A nanobody against a DUF4911 domain-containing protein

The target is a DUF4911 domain-containing protein from Desulfuromonadia, and the chain used here may be a single domain of it.

Target sequence: MRACEGGNGRPAAEDGAPLCRYFRVNQRDIVLLKFILEAYEGMNVMSTVDNGAGIIRILIMPGFEQDMEGLLTDLSGQVVMEPVEWDGEGSW

Starting nanobody (VHH) sequence: QLQLVESGGGLVQAGGSLRLSCTASGSPDIWGWFRQGPGKEREFVAVIGVGHGALYYVDSVKGRFTISRDNAKNTLYLQMNSLKSEDTAVYYCAAVVDEHGYNPYWGKGTRVTVSS

Computed backbone of the complex, before any changes:
Amino acid sequence: MRACEGGNGRPAAEDGAPLCRYFRVNQRDIVLLKFILEAYEGMNVMSTVDNGAGIIRILIMPGFEQDMEGLLTDLSGQVVMEPVEWDGEGSW
Amino acid sequence: QLQLVESGGGLVQAGGSLRLSCTASGSPDIWGWFRQGPGKEREFVAVIGVGHGALYYVDSVKGRFTISRDNAKNTLYLQMNSLKSEDTAVYYCAAVVDEHGYNPYWGKGTRVTVSS
């Protein structure tokens, strides 16, 4: 799957393209988040970008932007999820 | 391999209560409930972590559902109170044994029907 160019604090990219959101989370919560997001596998793909720094990427599939925005807002109210920018174009 | 067996589903009137159980063949690190309503995608319901409980609930069930576990019996519970028709679903028990190697195990589900 291609890495997307979108991120938190940036406008959504082109219509029909997946959006990326990057977060810093507590390392202990990475598996918990994978567990929760498993139920929504058709709407997103979660990857651990840097396990040591607690950086995850959530790829949001086209057509599910609103649904995933709602889910991520609910999660961020209960799990520490700090939006970050990640600029590792193909270097990772 | 971890085996998960759910029980406790059934037919209940709106406003009523049910308690779901899930017995595991081992001791998972992360353990929770998901559900899938008619014609809907599967959704997360609640999760509990090892021991003390990192607890998290989907917003629609907060205050009505309580997740808990009994480590001596290797059993996970979901107490469902103030049930609504939109809670009608097949409820799945799911677990992750080792937090370093994500590999979820799923039960076969137990059906909950909430009648008006």

The site is mostly helical. One stretch of the target presents the nonpolar side chains of V31, L32, F35, I36 and A39 and the ring of Y40, among the charges of R28, D29, K34 and E38. Another supplies L71, D74, L75 and Q78, and loops add E41, M43, F64 and V79. Numbering is sequential along each chain and follows no antibody scheme.

The structures and the shifts in binding all come from a computational model, and none is measured. Each round alters the baseline, meaning the best design so far. At first this is the starting nanobody, which the model cannot place on the target with confidence.

Round 1 concerns the base of the binder's second antigen-binding loop, CDR2. Should V47Y be made, recognition of the target is predicted to deteriorate. A compact branched side chain gives way to a large aromatic one, but neither version is placed reliably enough for contacts to explain the loss. The baseline keeps its valine.

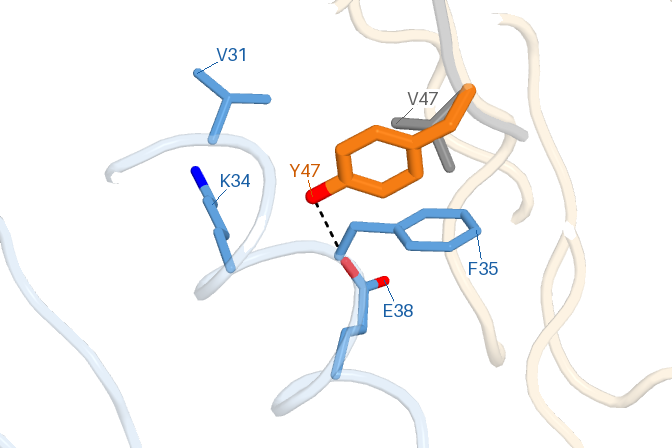
V47Y near target V31, K34, F35 and E38, with the old binder laid onto the new pose, the old side chain in gray, the new in orange and target residues in blue. Here and below, any dashes link polar atoms that lie close in one sampled model; the description keeps to bonds found in a majority of the models.

Round 2 makes I30L/G32L, where CDR1 runs into the following strand. One would expect this variant to bind more weakly than the baseline. The first change only moves a branch within a hydrocarbon side chain, while the second adds bulk where there was no side chain. The pose remains uncertain and neither change can be blamed alone, so both are set aside.

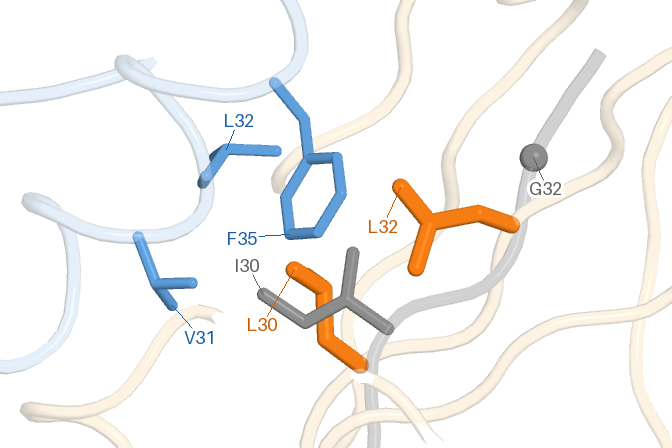
I30L/G32L with target V31, L32 and F35.

In round 3, A94F makes the computed interaction weaker than that of the baseline. It replaces a methyl group at the foot of the binder's CDR3 with a much larger, aromatic side chain. Crowding is a possible cause, although no dependable structure is available to show it. Alanine stays.

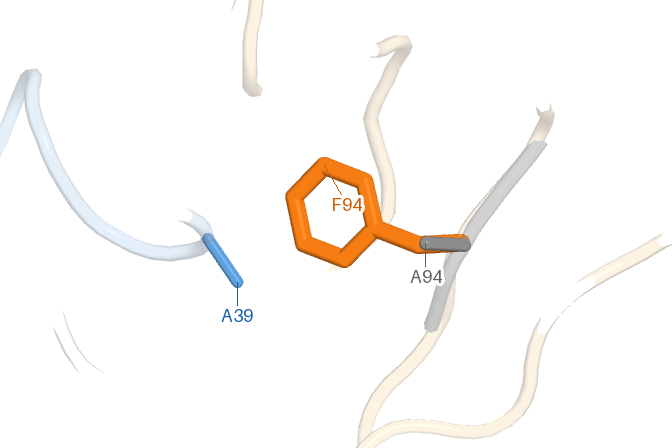
A94F with target A39, the old binder laid onto the new pose.

Round 4 brings Y56W/Y102R, which, per the model, probably lowers affinity. The binder gains a larger ring on the strand after CDR2 and trades a ring in CDR3 for a positive charge. With no settled pose before or after, the loss cannot be traced to either change, and both tyrosines are retained.

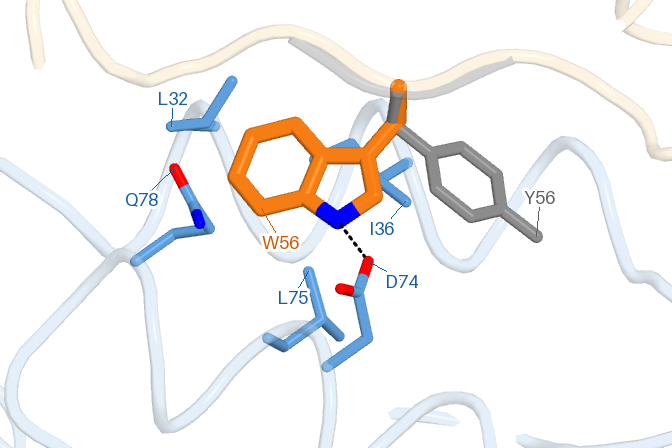
Y56W with target L32, I36, D74, L75 and Q78, the old binder laid onto the new pose.

After W31L/G32Y in round 5, predicted binding is worse than that of the baseline. The pair shifts aromatic bulk one place along the strand that follows CDR1. Neighbours in a strand point to opposite sides, so this could affect both the binder's core and its outer face. No reliable contacts settle the matter, and the pair is dropped.

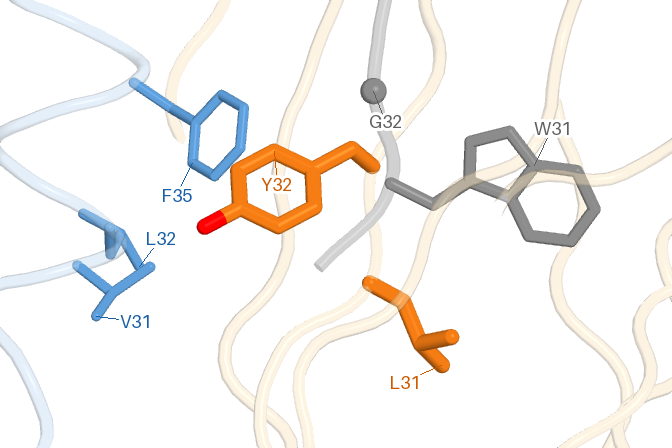
W31L/G32Y with target V31, L32 and F35.

Round 6 reverses a charge in the binder's CDR3. Should E99K be made, recognition is expected to decline. The site carries charges of both signs, and without a trustworthy placement there is no telling which, if any, this side chain meets. Glutamate remains.

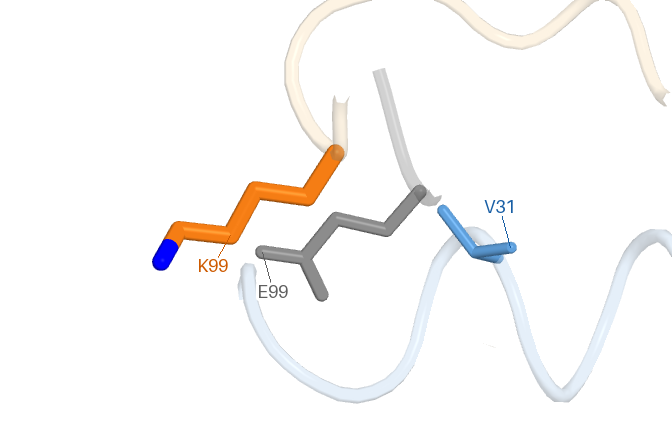
E99K with target V31.

Round 7 combines I30T/Y102F, and one would expect the variant to hold the target more weakly than the baseline does. CDR1 becomes more polar, while the CDR3 ring loses the hydroxyl that lets its side chain form hydrogen bonds. The model again leaves the binding geometry unresolved, so the cause is open. Neither change is kept.

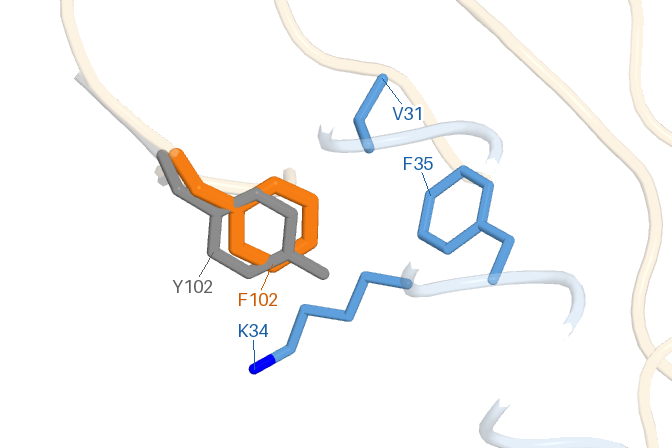
Y102F with target V31, K34 and F35, the old binder laid onto the new pose.

In round 8, V47E/V96R weakens the modelled interaction relative to the baseline. Valines at the bases of CDR2 and CDR3 both become charged. Charges are costly to bury against a nonpolar surface, which may matter here, but the pose is too doubtful to confirm it. The starting design is still the baseline.

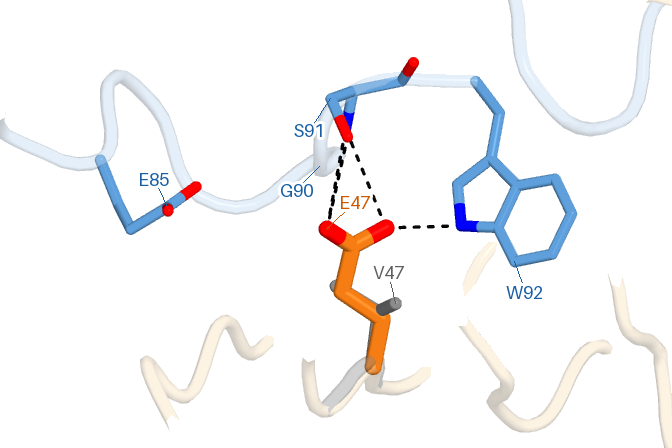
V47E with target E85, G90, S91 and W92, the old binder laid onto the new pose.

Round 9 makes G49D, within CDR2. Per the model, it boosts affinity greatly, and the binder now takes up a well-defined position on the target. The new residue's contacts do not explain this, since binder D49 lies close to target D29, a like charge that should repel it. One possibility is that replacing a flexible glycine steadies the loop in a shape that suits the site. The G49D variant becomes the baseline.

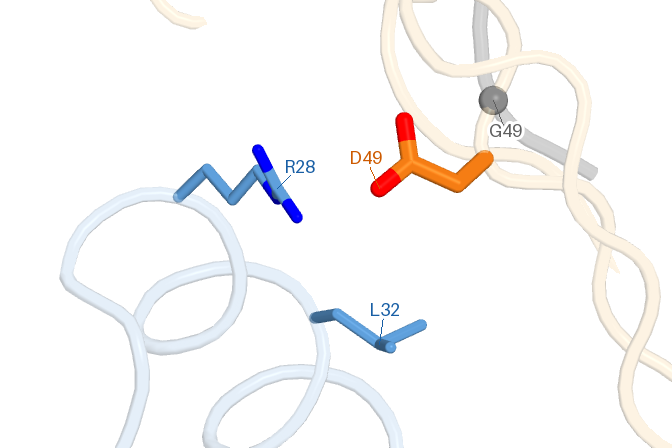
G49D with target R28 and L32.

After I30L/P104S in round 10, predicted binding is better than that of the baseline. Binder L30 rests against target V31, L32 and F35, just as isoleucine did. Near the end of CDR3, P104 only grazes target E38, whereas S104 forms a hydrogen bond to it. Elsewhere, binder F34 loses its contact with target I36.

Serine can donate a hydrogen bond and proline cannot, so the new bond is a plausible source of the gain. Leucine may also fit the nonpolar patch better, however, and the two effects cannot be separated. Both changes join G49D in the baseline.

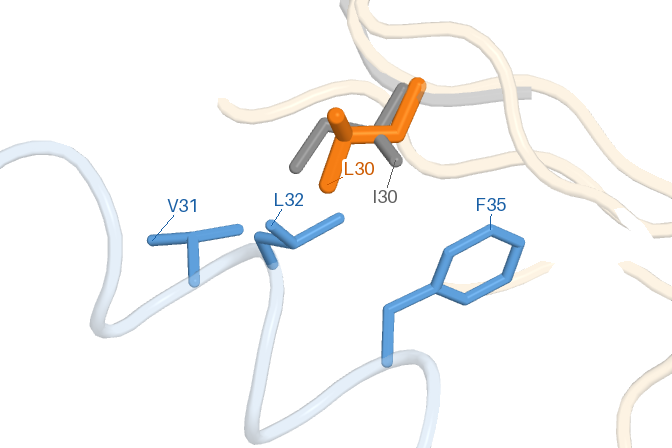
I30L with target V31, L32 and F35.

Round 11 turns to the middle of CDR3. Should H100G be made, recognition is predicted to continue essentially unaltered. Neither histidine nor glycine keeps up any contact with the target, which fits a side chain that can be removed at little cost. The baseline retains H100.

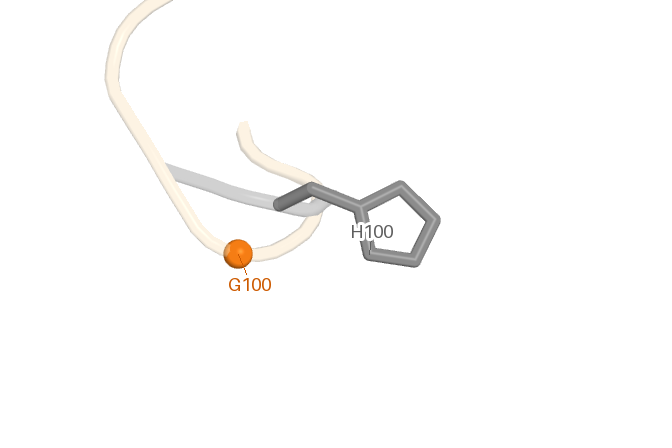
H100G, with no target residue near enough to be drawn.

Round 12 makes A94L. One would expect this variant to bind far more weakly than the baseline. The methyl group of binder A94 sits against the ring of target F35, and with leucine in its place the model no longer finds a convincing pose. Taken with A94F in round 3, this suggests that a small residue here leaves room for the target's ring and that a larger one fills the space. Alanine is kept.

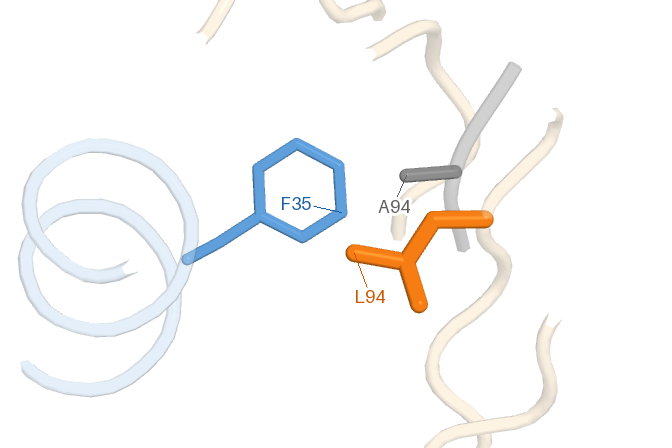
A94L with target F35.

In round 13, Y56T makes the computed interaction neither appreciably stronger nor weaker. Binder Y56 lies across target L32, Q78 and V79, while the shorter threonine reaches only Q78. Binder V47 meanwhile picks up a contact with target L32, which may offset some of the loss. The ring thus appears dispensable despite its reach, but removing it brings no advantage and Y56 stays.

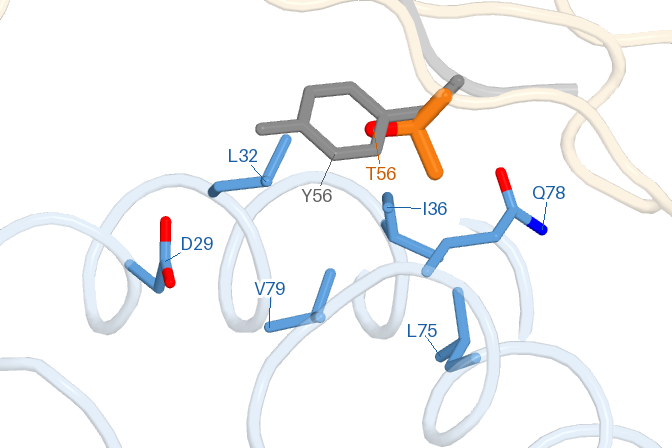
Y56T with target D29, L32, I36, L75, Q78 and V79.

Round 14 applies V47Y to the present baseline. Per the model, it lowers affinity sharply. Binder V47 presses against target F35, and the tyrosine variant cannot be placed with any assurance. The direction agrees with round 1, and the baseline's structure now suggests a reason: an aromatic ring may be too large for the space beside F35. The change is discarded.

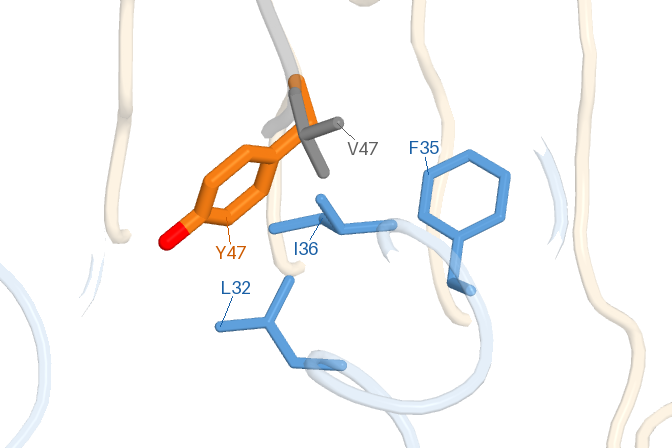
V47Y with target L32, F35 and I36.

After L55T/V96L in round 15, predicted binding is about on par with that of the baseline. Binder position 55 only brushes target Q78, whether it holds leucine or threonine. At position 96, leucine preserves valine's contact with target F35 and extends to V31, but the hydrogen bond from binder Y102 to target E38 is lost. The added packing and the missing bond may roughly cancel. The pair is not carried forward.

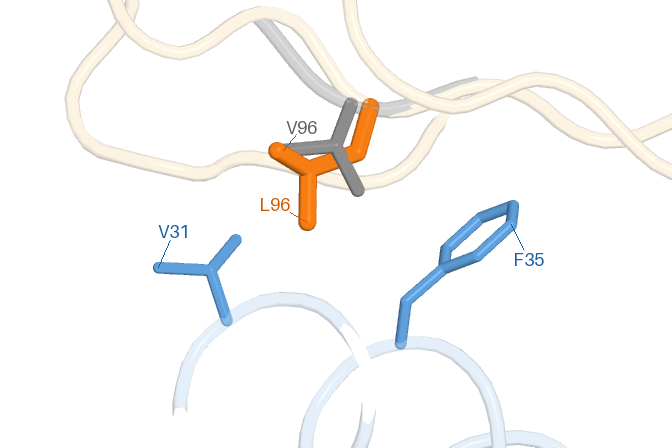
V96L with target V31 and F35.

Should V47L be made, as it is in round 16, recognition is expected to stay much the same. Leucine keeps the contact with target F35 and also reaches L32 and I36. At the same time binder F44 parts from target L71 and L75, and binder Y56 from target Q78, so packing seems to be redistributed with no net benefit. The position appears to accept a modestly larger aliphatic group where it does not accept tyrosine. The baseline keeps V47.

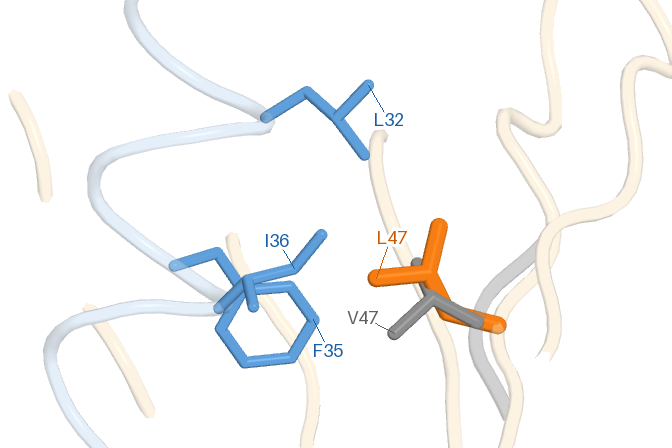
V47L with target L32, F35 and I36.

Round 17 makes L55T alone. One would expect the variant to bind about as tightly as the baseline. Either residue makes only glancing contact with target Q78, consistent with a position on the rim of the interface. The Y102 hydrogen bond is not lost this time, which points to V96L as the likelier cause of its loss in round 15. The baseline stands.

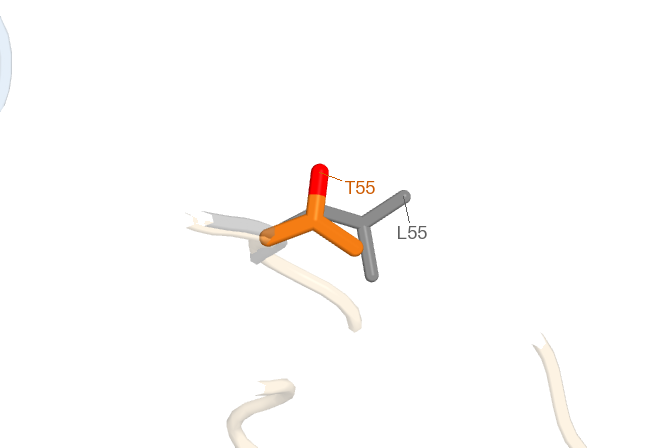
L55T, with no target residue near enough to be drawn.

The highest-ranked design of the series is I30L/G49D/P104S. It is predicted to bind far better than the starting nanobody, and the model is confident of its interface.

Its sequence: QLQLVESGGGLVQAGGSLRLSCTASGSPDLWGWFRQGPGKEREFVAVIDVGHGALYYVDSVKGRFTISRDNAKNTLYLQMNSLKSEDTAVYYCAAVVDEHGYNSYWGKGTRVTVSS

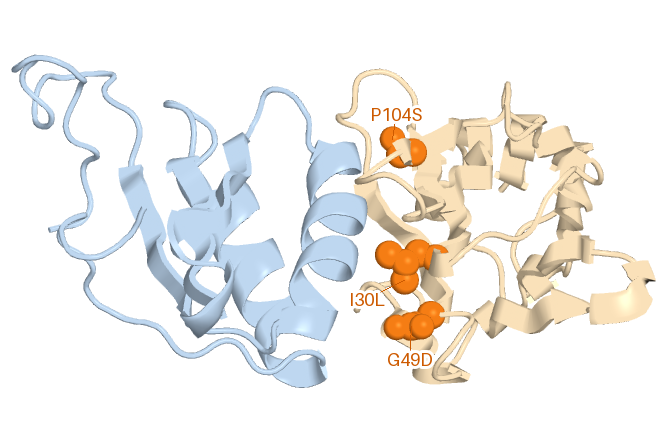
The whole final complex, with the target in pale blue, the binder in pale orange and the side chains that differ from the start as orange spheres.

The predictions favor a binder that surrounds target F35 with nonpolar side chains of fitting size. Binder L30, F34, V47, A94 and V96 all meet that ring, and L30 also covers target V31 and L32. Alanine is preferred at position 94, while valine or leucine serves at 47 and 96. Beside this cluster, the aromatic binder residue F44 lies against target I36, Y40, L71 and L75, and binder W106 against target E38 and A39, although no round varies F34, F44 or W106.

Around that centre, the favored design supplies polar partners. Binder Y102 and S104 form hydrogen bonds to target E38, and binder R42 to the backbone of target E38 and A39. Binder H52 hydrogen-bonds to target R28, and binder K62 forms a salt bridge with target D74. The backbone of binder F44, Y57 and D59 bonds to target Y40, Q78 and D74, respectively. Of these positions only 102 and 104 are varied, and never alone. Aspartate in place of glycine at binder position 49 is strongly favored, for reasons its contacts leave unclear.

Binder positions 55 and 56 tolerate threonine, and position 100 tolerates glycine, without predicted gain. What the predictions most clearly disfavor is excess bulk beside target F35, namely leucine or phenylalanine at binder position 94 and tyrosine at 47. This target appears to need room for its ring as much as it needs nonpolar contact around it.